Engineer: The target is the flagellar protein FliS from Sulfobacillus: MRRGNIFMDMDASLSAYQQSQVLSDNPDYLGRELYRAVYRDLLSMKSALEQQKWDQLVNQGTHAQWIISALHDVADTSTRAGQDFKTLHRGLWEYLNDIMRRHDSKTLEEVTQVVVDLIHQLDQRLSVSDNRQVAGLGWSG

The starting nanobody, numbered sequentially along its chain, is: QLQLVESGGGLVQAGGSMRLSCAASRNTQAETVGWHRQAPGKQRELVAKILLRRTDYADSVKGRFTISRDNTKNTVYLQMNSLKVEDTAVYYCAAYNLITGETYWGQGTQVTVSS

Co-folded model of the target and the binder:
């Protein structure tokens, strides 16, 4: 058995957290990396659906659900954003169930587009932060 | 960044139906999209919202109003049935971006329900 059980998943999460600490110490960076991991799972699930590899579909779908659950559990419900993030992640978790149970390729396309949009939004937010930090107000140039 | 354009408002008799449309300049599946309304002298209130396939409604409109989404047209709809004079208001489409925390608003469309 591969060490892909709970302890391997916790090691992967710790590694992603450590990577975020080294690169930027920015929660947006960590969030983007987690959504990128979900995106990779979704690509594997698409391949699994096309090739009818049901074990692969479930393995990758449950891995994606694990990441989504972690994101769901850390959301700050005292804020509007945190409440909406919980709603979003619960919805994505339910979609992943539908894909695994019903082999629903249409729902897979929808989830994939949502995750791509989230990555894109985080890319833009991180780019604006970097540009503002580098450019300042532009007056010294 | 995100532009929202409402359409479909107007005058309607009590008991009638009307559908509002909110056309977005891009896909909004990752935003919470909602309809708010503001009657004269009252505070703006959330009427209905949609995020992914999950919907939520104000108690005053449950069973009468339905929010829906057509992702191929980047459009969110509000179907309003069994309209009451109390539903008279300016209706605003809004999109809340979960990443940035920004809210984008449409211009509003008047709905007038006559008795």
């Amino acid at each position: 058995m591969r060490r892909g059980n709970i302890f391997m998943d916790m090691d992967a999460s710790l590694s992603a957290y450590q990577q975020s600490q080294v690169l930027s110490d920015n929660p947006d960076y960590l969030g983007r990396e987690l959504y990128r991991a979900v995106y990779r799972d979704l690509l594997s699930m698409k391949s699994a659906l096309e090739q009818q590899k049901w074990d692969q579909l479930v393995n990758q779908g449950t891995h994606a659900q694990w990441i989504i659950s972690a994101l769901h559990d850390v959301a700050d419900t005292s804020t509007r954003a945190g409440q909406d993030f919980k709603t979003l992640h619960r919805g994505l978790w339910e979609y992943l169930n539908d894909i695994m149970r019903r082999h629903d390729s249409k729902t897979l396309e929808e989830v994939t587009q949502v995750v791509v949009d989230l990555i894109h939004q985080l890319d833009q937010r991180l780019s604006v932060s970097d540009n503002r930090q580098v450019a300042g107000l532009g007056w010294s140039g | 960044q995100l532009q929202l354009v409402e359409s479909g408002g107007g005058l309607v008799q009590a008991g009638g139906s009307m559908r509002l449309s909110c056309a977005a300049s891009r896909n909004t599946q990752a935003e919470t999209v909602g309809w708010h309304r503001q009657a004269p002298g009252k505070q703006r209130e959330l009427v209905a919202k949609i995020l992914l396939r999950r919907t939520d409604y104000a108690d005053s409109v449950k069973g009468r109003f339905t929010i829906s989404r057509d992702n191929t047209k980047n459009t969110v709809y509000l179907q309003m049935n069994s309209l009451k004079v109390e539903d008279t208001a300016v209706y605003y489409c809004a999109a809340y971006n979960l990443i940035t925390g920004e809210t984008y608003w449409g211009q509003g469309t008047q709905v007038t329900v006559s008795s």

Analyst: Every structure and binding outcome here comes from computation rather than experiment.

Engineer: What happens when the binder swaps glutamate 31 to methionine and isoleucine 99 to valine?

Analyst: Predicted binding is essentially unchanged, so the start remains the working design. Glu31 only grazes target Gln121, and Met31 finds no steady partner. Val99 loses target Leu118 but keeps Phe85, Gln121, Leu122 and the backbone hydrogen bond to Arg125.

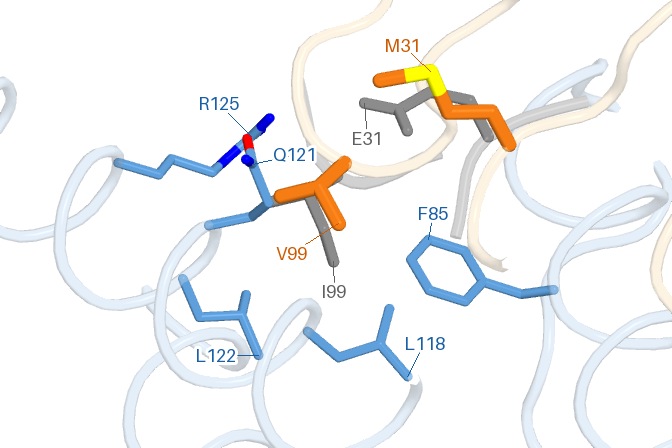
Glutamate 31 to methionine and isoleucine 99 to valine, with old side chains gray, new ones orange, and target residues including Phe85 and Gln121 blue. The close-ups each come from a single predicted structure, whose polar contacts are dashed; a bond that most other predictions lack is treated as absent in the text.

Engineer: What about leucine 51 to phenylalanine, tyrosine 96 to isoleucine and leucine 98 to glycine?

Analyst: That is predicted to impair binding severely. The original residues together cover target Arg80, Asp84, Phe85, Thr87 and Leu88. Glycine could leave a hole there, but the design has no reliable pose, and no single swap can be blamed.

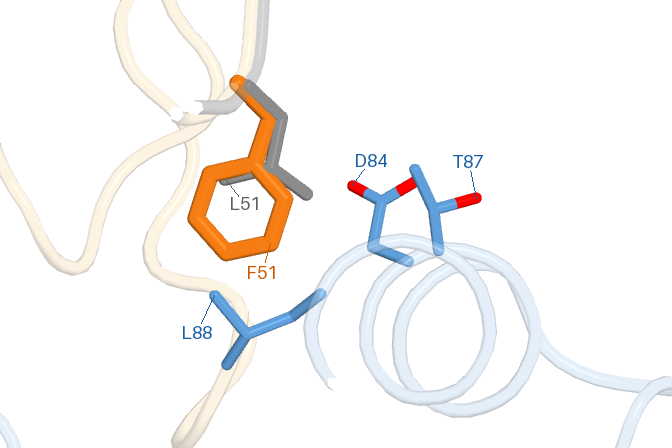
Leucine 51 to phenylalanine, overlaid on the earlier pose beside target Asp84, Thr87 and Leu88.

Engineer: And glutamine 29 to leucine, in CDR1?

Analyst: Predicted binding is weaker. Gln29 rests against target Val114, seemingly a suitable neighbour for leucine, but the new design cannot be placed confidently, so contacts don't explain the loss.

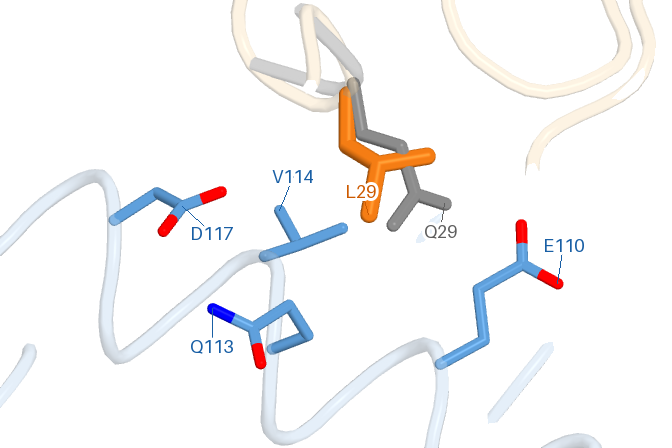
Glutamine 29 to leucine, near target Glu110, Gln113, Val114 and Asp117.

Engineer: How does isoleucine 99 to valine do alone?

Analyst: It is predicted to be neutral and isn't kept. This CDR3 residue gives up target Phe85 and Leu118, while packing against Gln121, Leu122 and Arg125 and retaining its backbone hydrogen bond. Isoleucine's extra carbon appears dispensable.

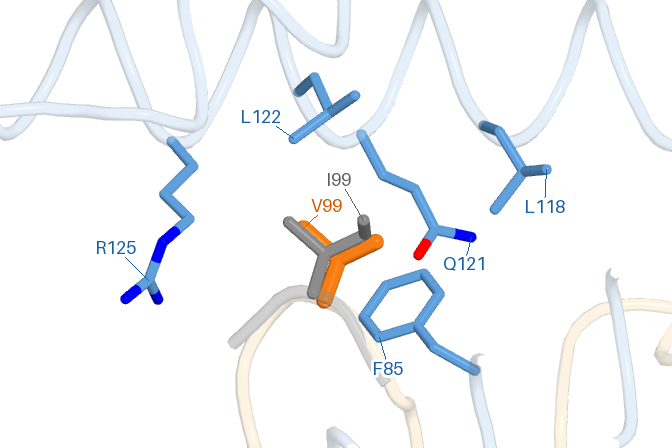
Isoleucine 99 to valine, among target Phe85, Leu118, Gln121, Leu122 and Arg125.

Engineer: Suppose arginine 54 to serine and asparagine 97 to aspartate accompany isoleucine 99 to valine?

Analyst: Predicted binding stays about level, and the working design stands. Ser54 sheds both a salt bridge to target Glu94 and a like-charge encounter with Arg90, which may cancel out. Asp97 touches target Gln121 without asparagine's hydrogen bond, and Val99 preserves most of isoleucine's contacts.

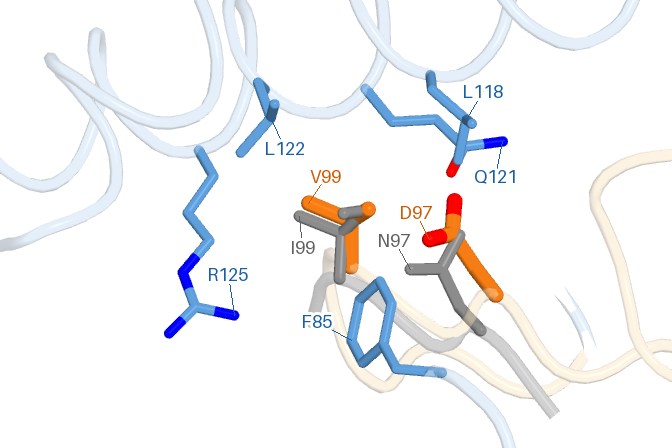
Asparagine 97 to aspartate and isoleucine 99 to valine, near target Phe85, Gln121 and Arg125.

Engineer: What comes of leucine 52 to glutamine with isoleucine 99 to glutamine?

Analyst: Predicted binding is greatly reduced, with no dependable pose. Leu52 ordinarily lies against target Leu88, Gly91, Leu92 and Tyr95, and Ile99 against another largely hydrophobic patch. A polar amide probably suits one or both poorly.

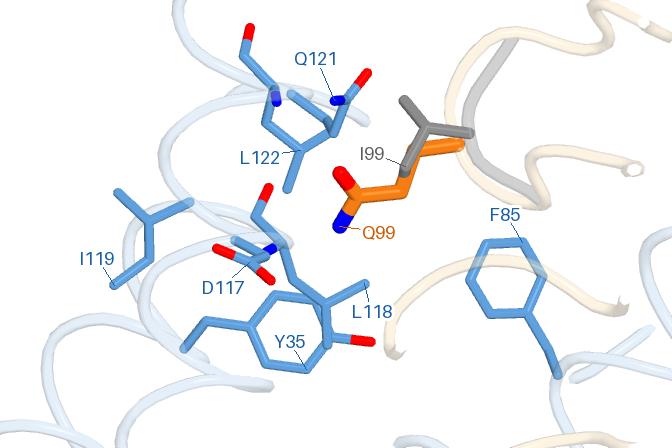
Isoleucine 99 to glutamine, overlaid on the earlier pose near target Phe85, Leu118 and Leu122.

Engineer: And leucine 51 to tyrosine with asparagine 97 to arginine?

Analyst: The pair is predicted to be strongly deleterious. Leu51 in CDR2 fits against target Asp84, Thr87 and Leu88, while the binder's Asn97 hydrogen-bonds to target Gln121. Larger replacements may crowd these sites, though their placement is uncertain.

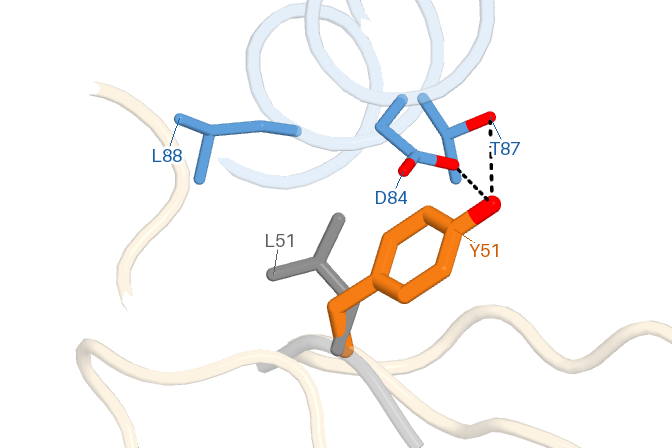
Leucine 51 to tyrosine, beside target Asp84, Thr87 and Leu88.

Engineer: How about alanine 30 to tyrosine, arginine 53 to tyrosine and asparagine 97 to valine?

Analyst: Predicted binding is far weaker. The swaps remove Arg53's salt bridge to target Asp98 and Asn97's hydrogen bond, and put a large ring where alanine meets target Leu118. Any could matter, and no trustworthy pose emerges.

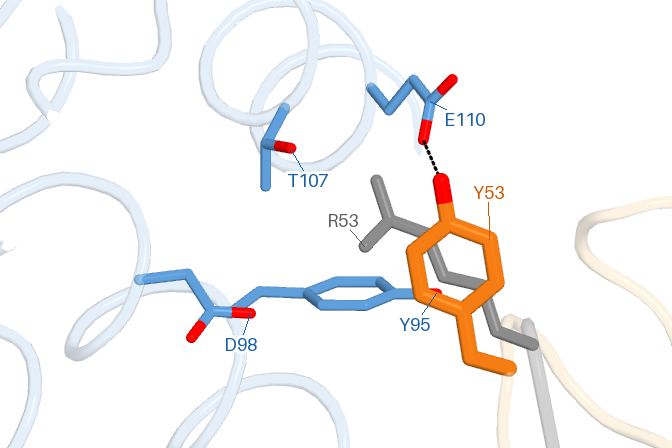
Arginine 53 to tyrosine, near target Tyr95 and Asp98.

Engineer: What does alanine 30 to serine do?

Analyst: It is predicted to improve binding greatly, and this becomes the working design. Ser30 keeps alanine's contact with target Leu118 and adds a hydrogen bond to Gln121. The hydroxyl seems small enough to reach a polar partner without disturbing the packing.

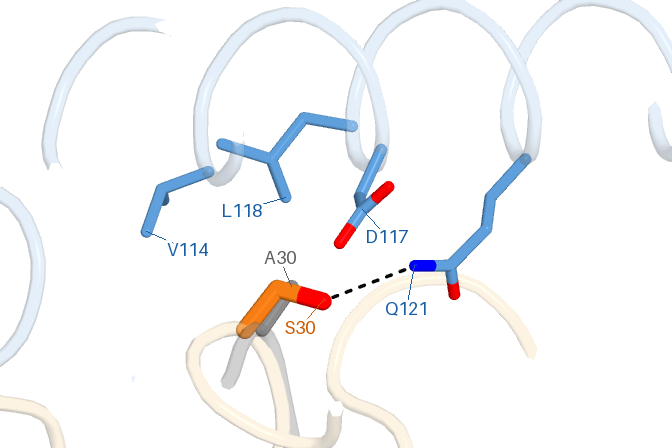
Alanine 30 to serine, beside target Leu118 and Gln121.

Engineer: From there, what about leucine 51 to arginine and tyrosine 96 to tryptophan?

Analyst: Predicted binding falls sharply, and the binder has no convincing placement. Tyr96 had packed against target Arg80, Ala81 and Asp84 and hydrogen-bonded to the Ala81 backbone. Tryptophan may not fit there, while Arg51 would bring a long, charged side chain toward target Leu88.

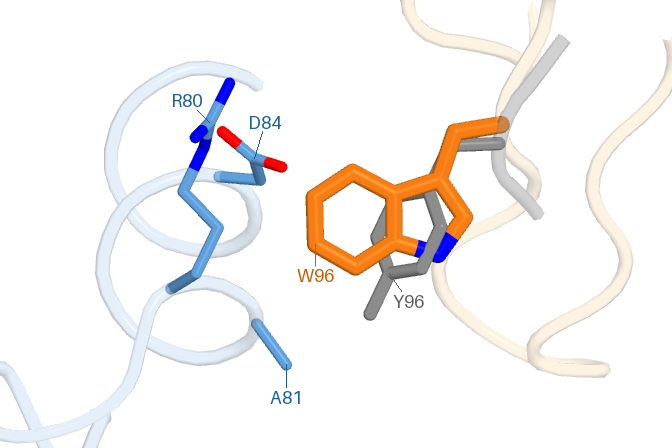
Tyrosine 96 to tryptophan, beside target Arg80, Ala81 and Asp84.

Engineer: And serine 30 to leucine, tyrosine 96 to phenylalanine and isoleucine 99 to tyrosine?

Analyst: Together they are predicted to impair binding. All three still touch the target, but Leu30 loses the hydrogen bond to target Gln121, and Phe96 the one to target Ala81. The binder's Asn97 also loses its bond, and its Leu98 leaves target Leu88. Added bulk apparently doesn't compensate.

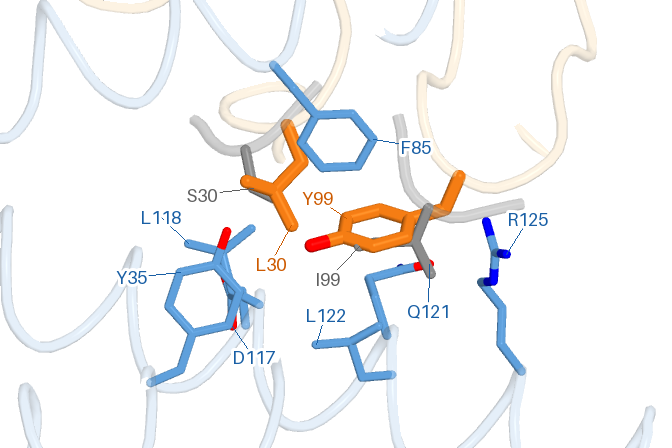
Serine 30 to leucine and isoleucine 99 to tyrosine, near target Phe85, Asp117, Leu118 and Gln121.

Engineer: What of glutamine 29 to leucine, serine 30 to threonine and arginine 53 to leucine?

Analyst: Predicted binding is much reduced, without a reliable pose. Leucine cannot reproduce Arg53's hydrogen bond to target Tyr95 or its salt bridge to Asp98, and threonine adds a methyl where serine meets target Leu118. The three effects cannot be separated.

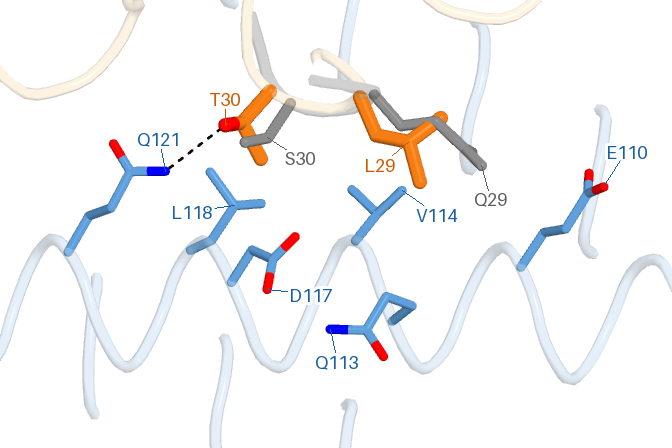
Glutamine 29 to leucine and serine 30 to threonine, near target Val114, Leu118 and Gln121.

Engineer: How does glutamine 29 to arginine fare?

Analyst: It is predicted to be highly deleterious. Arg29 keeps target Val114 and adds Gln113, but Ser30 loses target Leu118, and the binder's Thr32 and Leu51 lose their hydrogen bond and packing, respectively, with target Asp84. The long side chain may nudge the binder out of position.

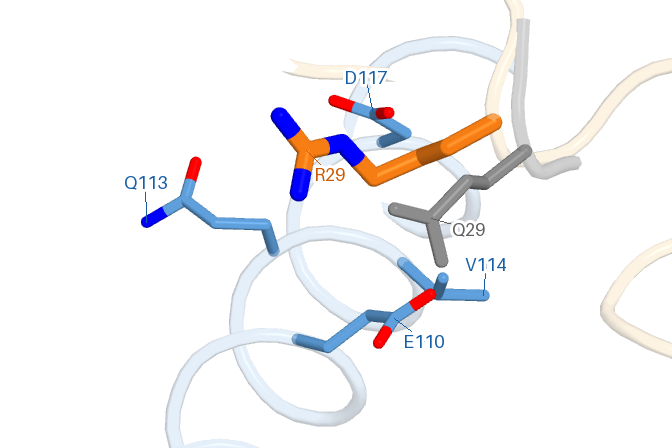
Glutamine 29 to arginine, beside target Gln113 and Val114.

Engineer: What about threonine 55 to isoleucine with isoleucine 99 to valine?

Analyst: Predicted binding is improved, and both swaps join the working design. The contacts don't show why: neither residue at 55 steadily touches the target, and Val99 loses target Phe85 and Leu118. Valine was neutral earlier, which hints at an indirect effect of Ile55, but that swap isn't isolated.

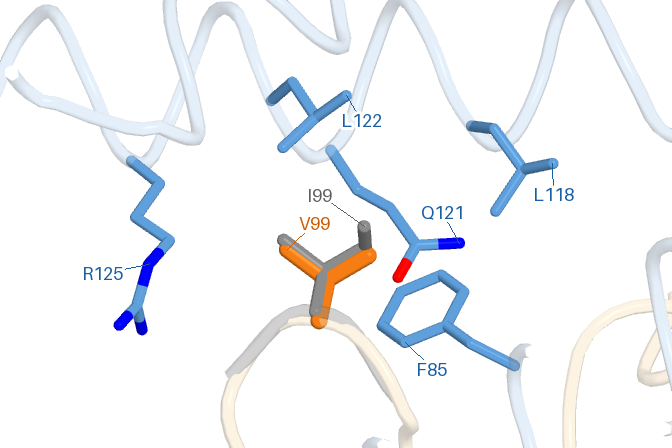
Isoleucine 99 to valine, among target Phe85, Leu118, Gln121, Leu122 and Arg125.

Engineer: And leucine 51 to tyrosine with leucine 98 to isoleucine?

Analyst: This design is predicted to bind far more weakly, and its pose is unresolved. Both leucines contact target Asp84 and Leu88. Every design so far that enlarges position 51 fares badly, suggesting limited room, although other swaps always come along.

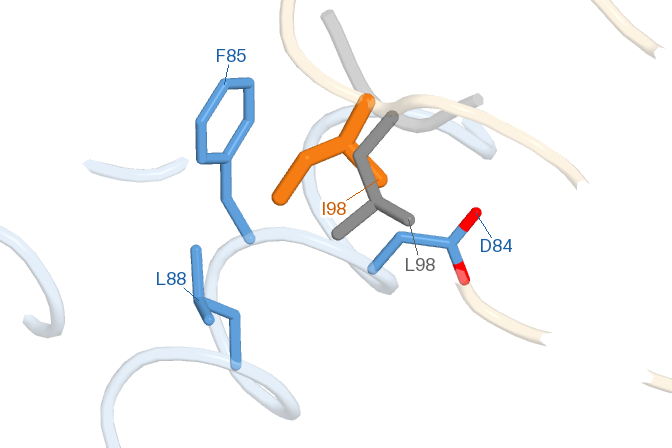
Leucine 98 to isoleucine, beside target Asp84, Phe85 and Leu88.

Engineer: What follows from serine 30 to alanine, arginine 54 to serine and leucine 98 to isoleucine?

Analyst: Predicted binding is reduced. Ile98 retains leucine's partners and adds target Ala81, while Ser54 only brushes target Thr87, where arginine packed. Ala30 forfeits the hydrogen bond to target Gln121, a likely contributor given serine's earlier effect alone.

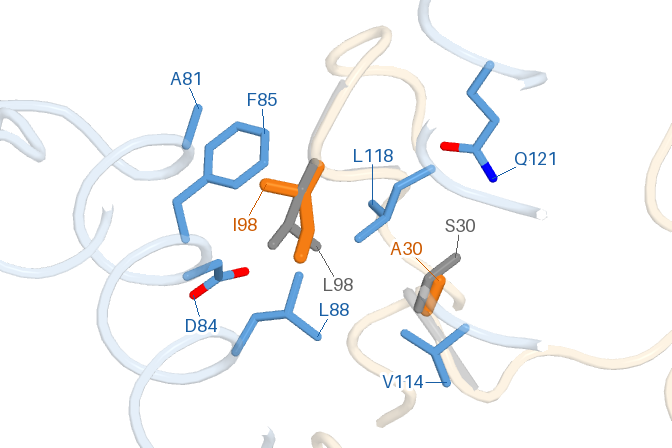
Serine 30 to alanine and leucine 98 to isoleucine, near target Ala81, Phe85, Leu118 and Gln121.

Engineer: How about valine 99 to tryptophan?

Analyst: That swap is predicted to impair binding heavily. The ring reaches more of the target, adding Tyr35, Phe85 and Leu118, yet Ser30 loses its bond to target Gln121 and Leu98 its contact with target Leu88. Accommodating tryptophan seems to displace more valuable interactions.

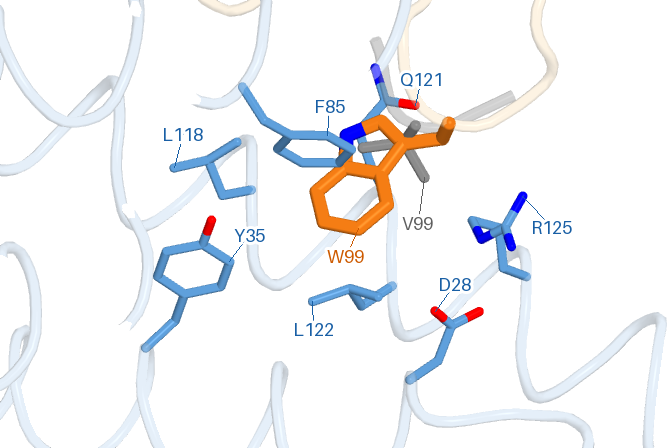
Valine 99 to tryptophan, among target Tyr35, Phe85, Leu118 and Gln121.

Engineer: And glutamine 29 to leucine, arginine 54 to aspartate and glycine 101 to glutamate?

Analyst: The combination is predicted to be beneficial, and all three are kept. Asp54 still touches target Thr87 and forms a salt bridge with Arg90, whose charge it complements. Leu29 extends from target Val114 to Glu110 and Gln113, and Glu101 reaches target Ala81, where glycine had no steady contact. The binder's Asn27 and framework Asn71 gain hydrogen bonds to target Asp117 and Glu110, respectively. No swap earns sole credit, and since Leu29 alone was unfavourable earlier, it may depend on its surroundings or be offset by the others.

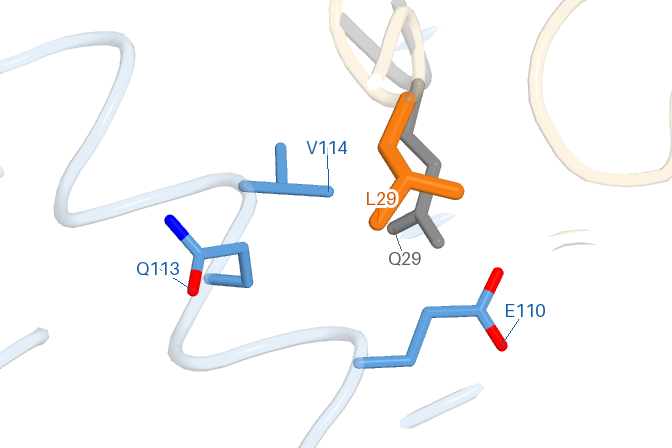
Glutamine 29 to leucine, beside target Glu110, Gln113 and Val114.

Engineer: Which design is best overall?

Analyst: The one carrying Leu29, Ser30, Asp54, Ile55, Val99 and Glu101, with predicted binding far stronger than at the start and a confidently modelled interface: QLQLVESGGGLVQAGGSMRLSCAASRNTLSETVGWHRQAPGKQRELVAKILLRDIDYADSVKGRFTISRDNTKNTVYLQMNSLKVEDTAVYYCAAYNLVTEETYWGQGTQVTVSS

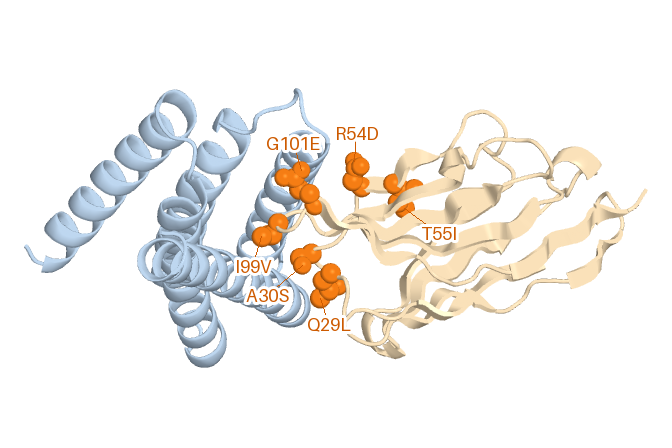
The final complex, with the target pale blue, the binder pale orange and side chains that differ from the start as orange spheres.

Engineer: So what does this target want from a binder?

Analyst: The predictions favor moderately sized hydrophobic side chains against its helices: binder Leu51, Leu52 and Leu98 around target Leu88, and valine or isoleucine at 99 beside target Leu122.

Around that core they favor well-placed polar groups. The clearest case is binder Ser30, which shares target Gln121 with binder Asn97. Thr32 and Tyr96 hydrogen-bond to target Asp84 and the Ala81 backbone. The best design also pairs a positive residue at 53 with target Asp98 and a negative one at 54 with target Arg90, though neither is tested alone.

The predictions disfavor arginine at 29 and tryptophan at 99, which gain local contacts while costing others. From combined swaps only, they also caution against bulk at 30 or 51, glutamine at 52 or 99, glycine at 98, and replacing Arg53 or Tyr96.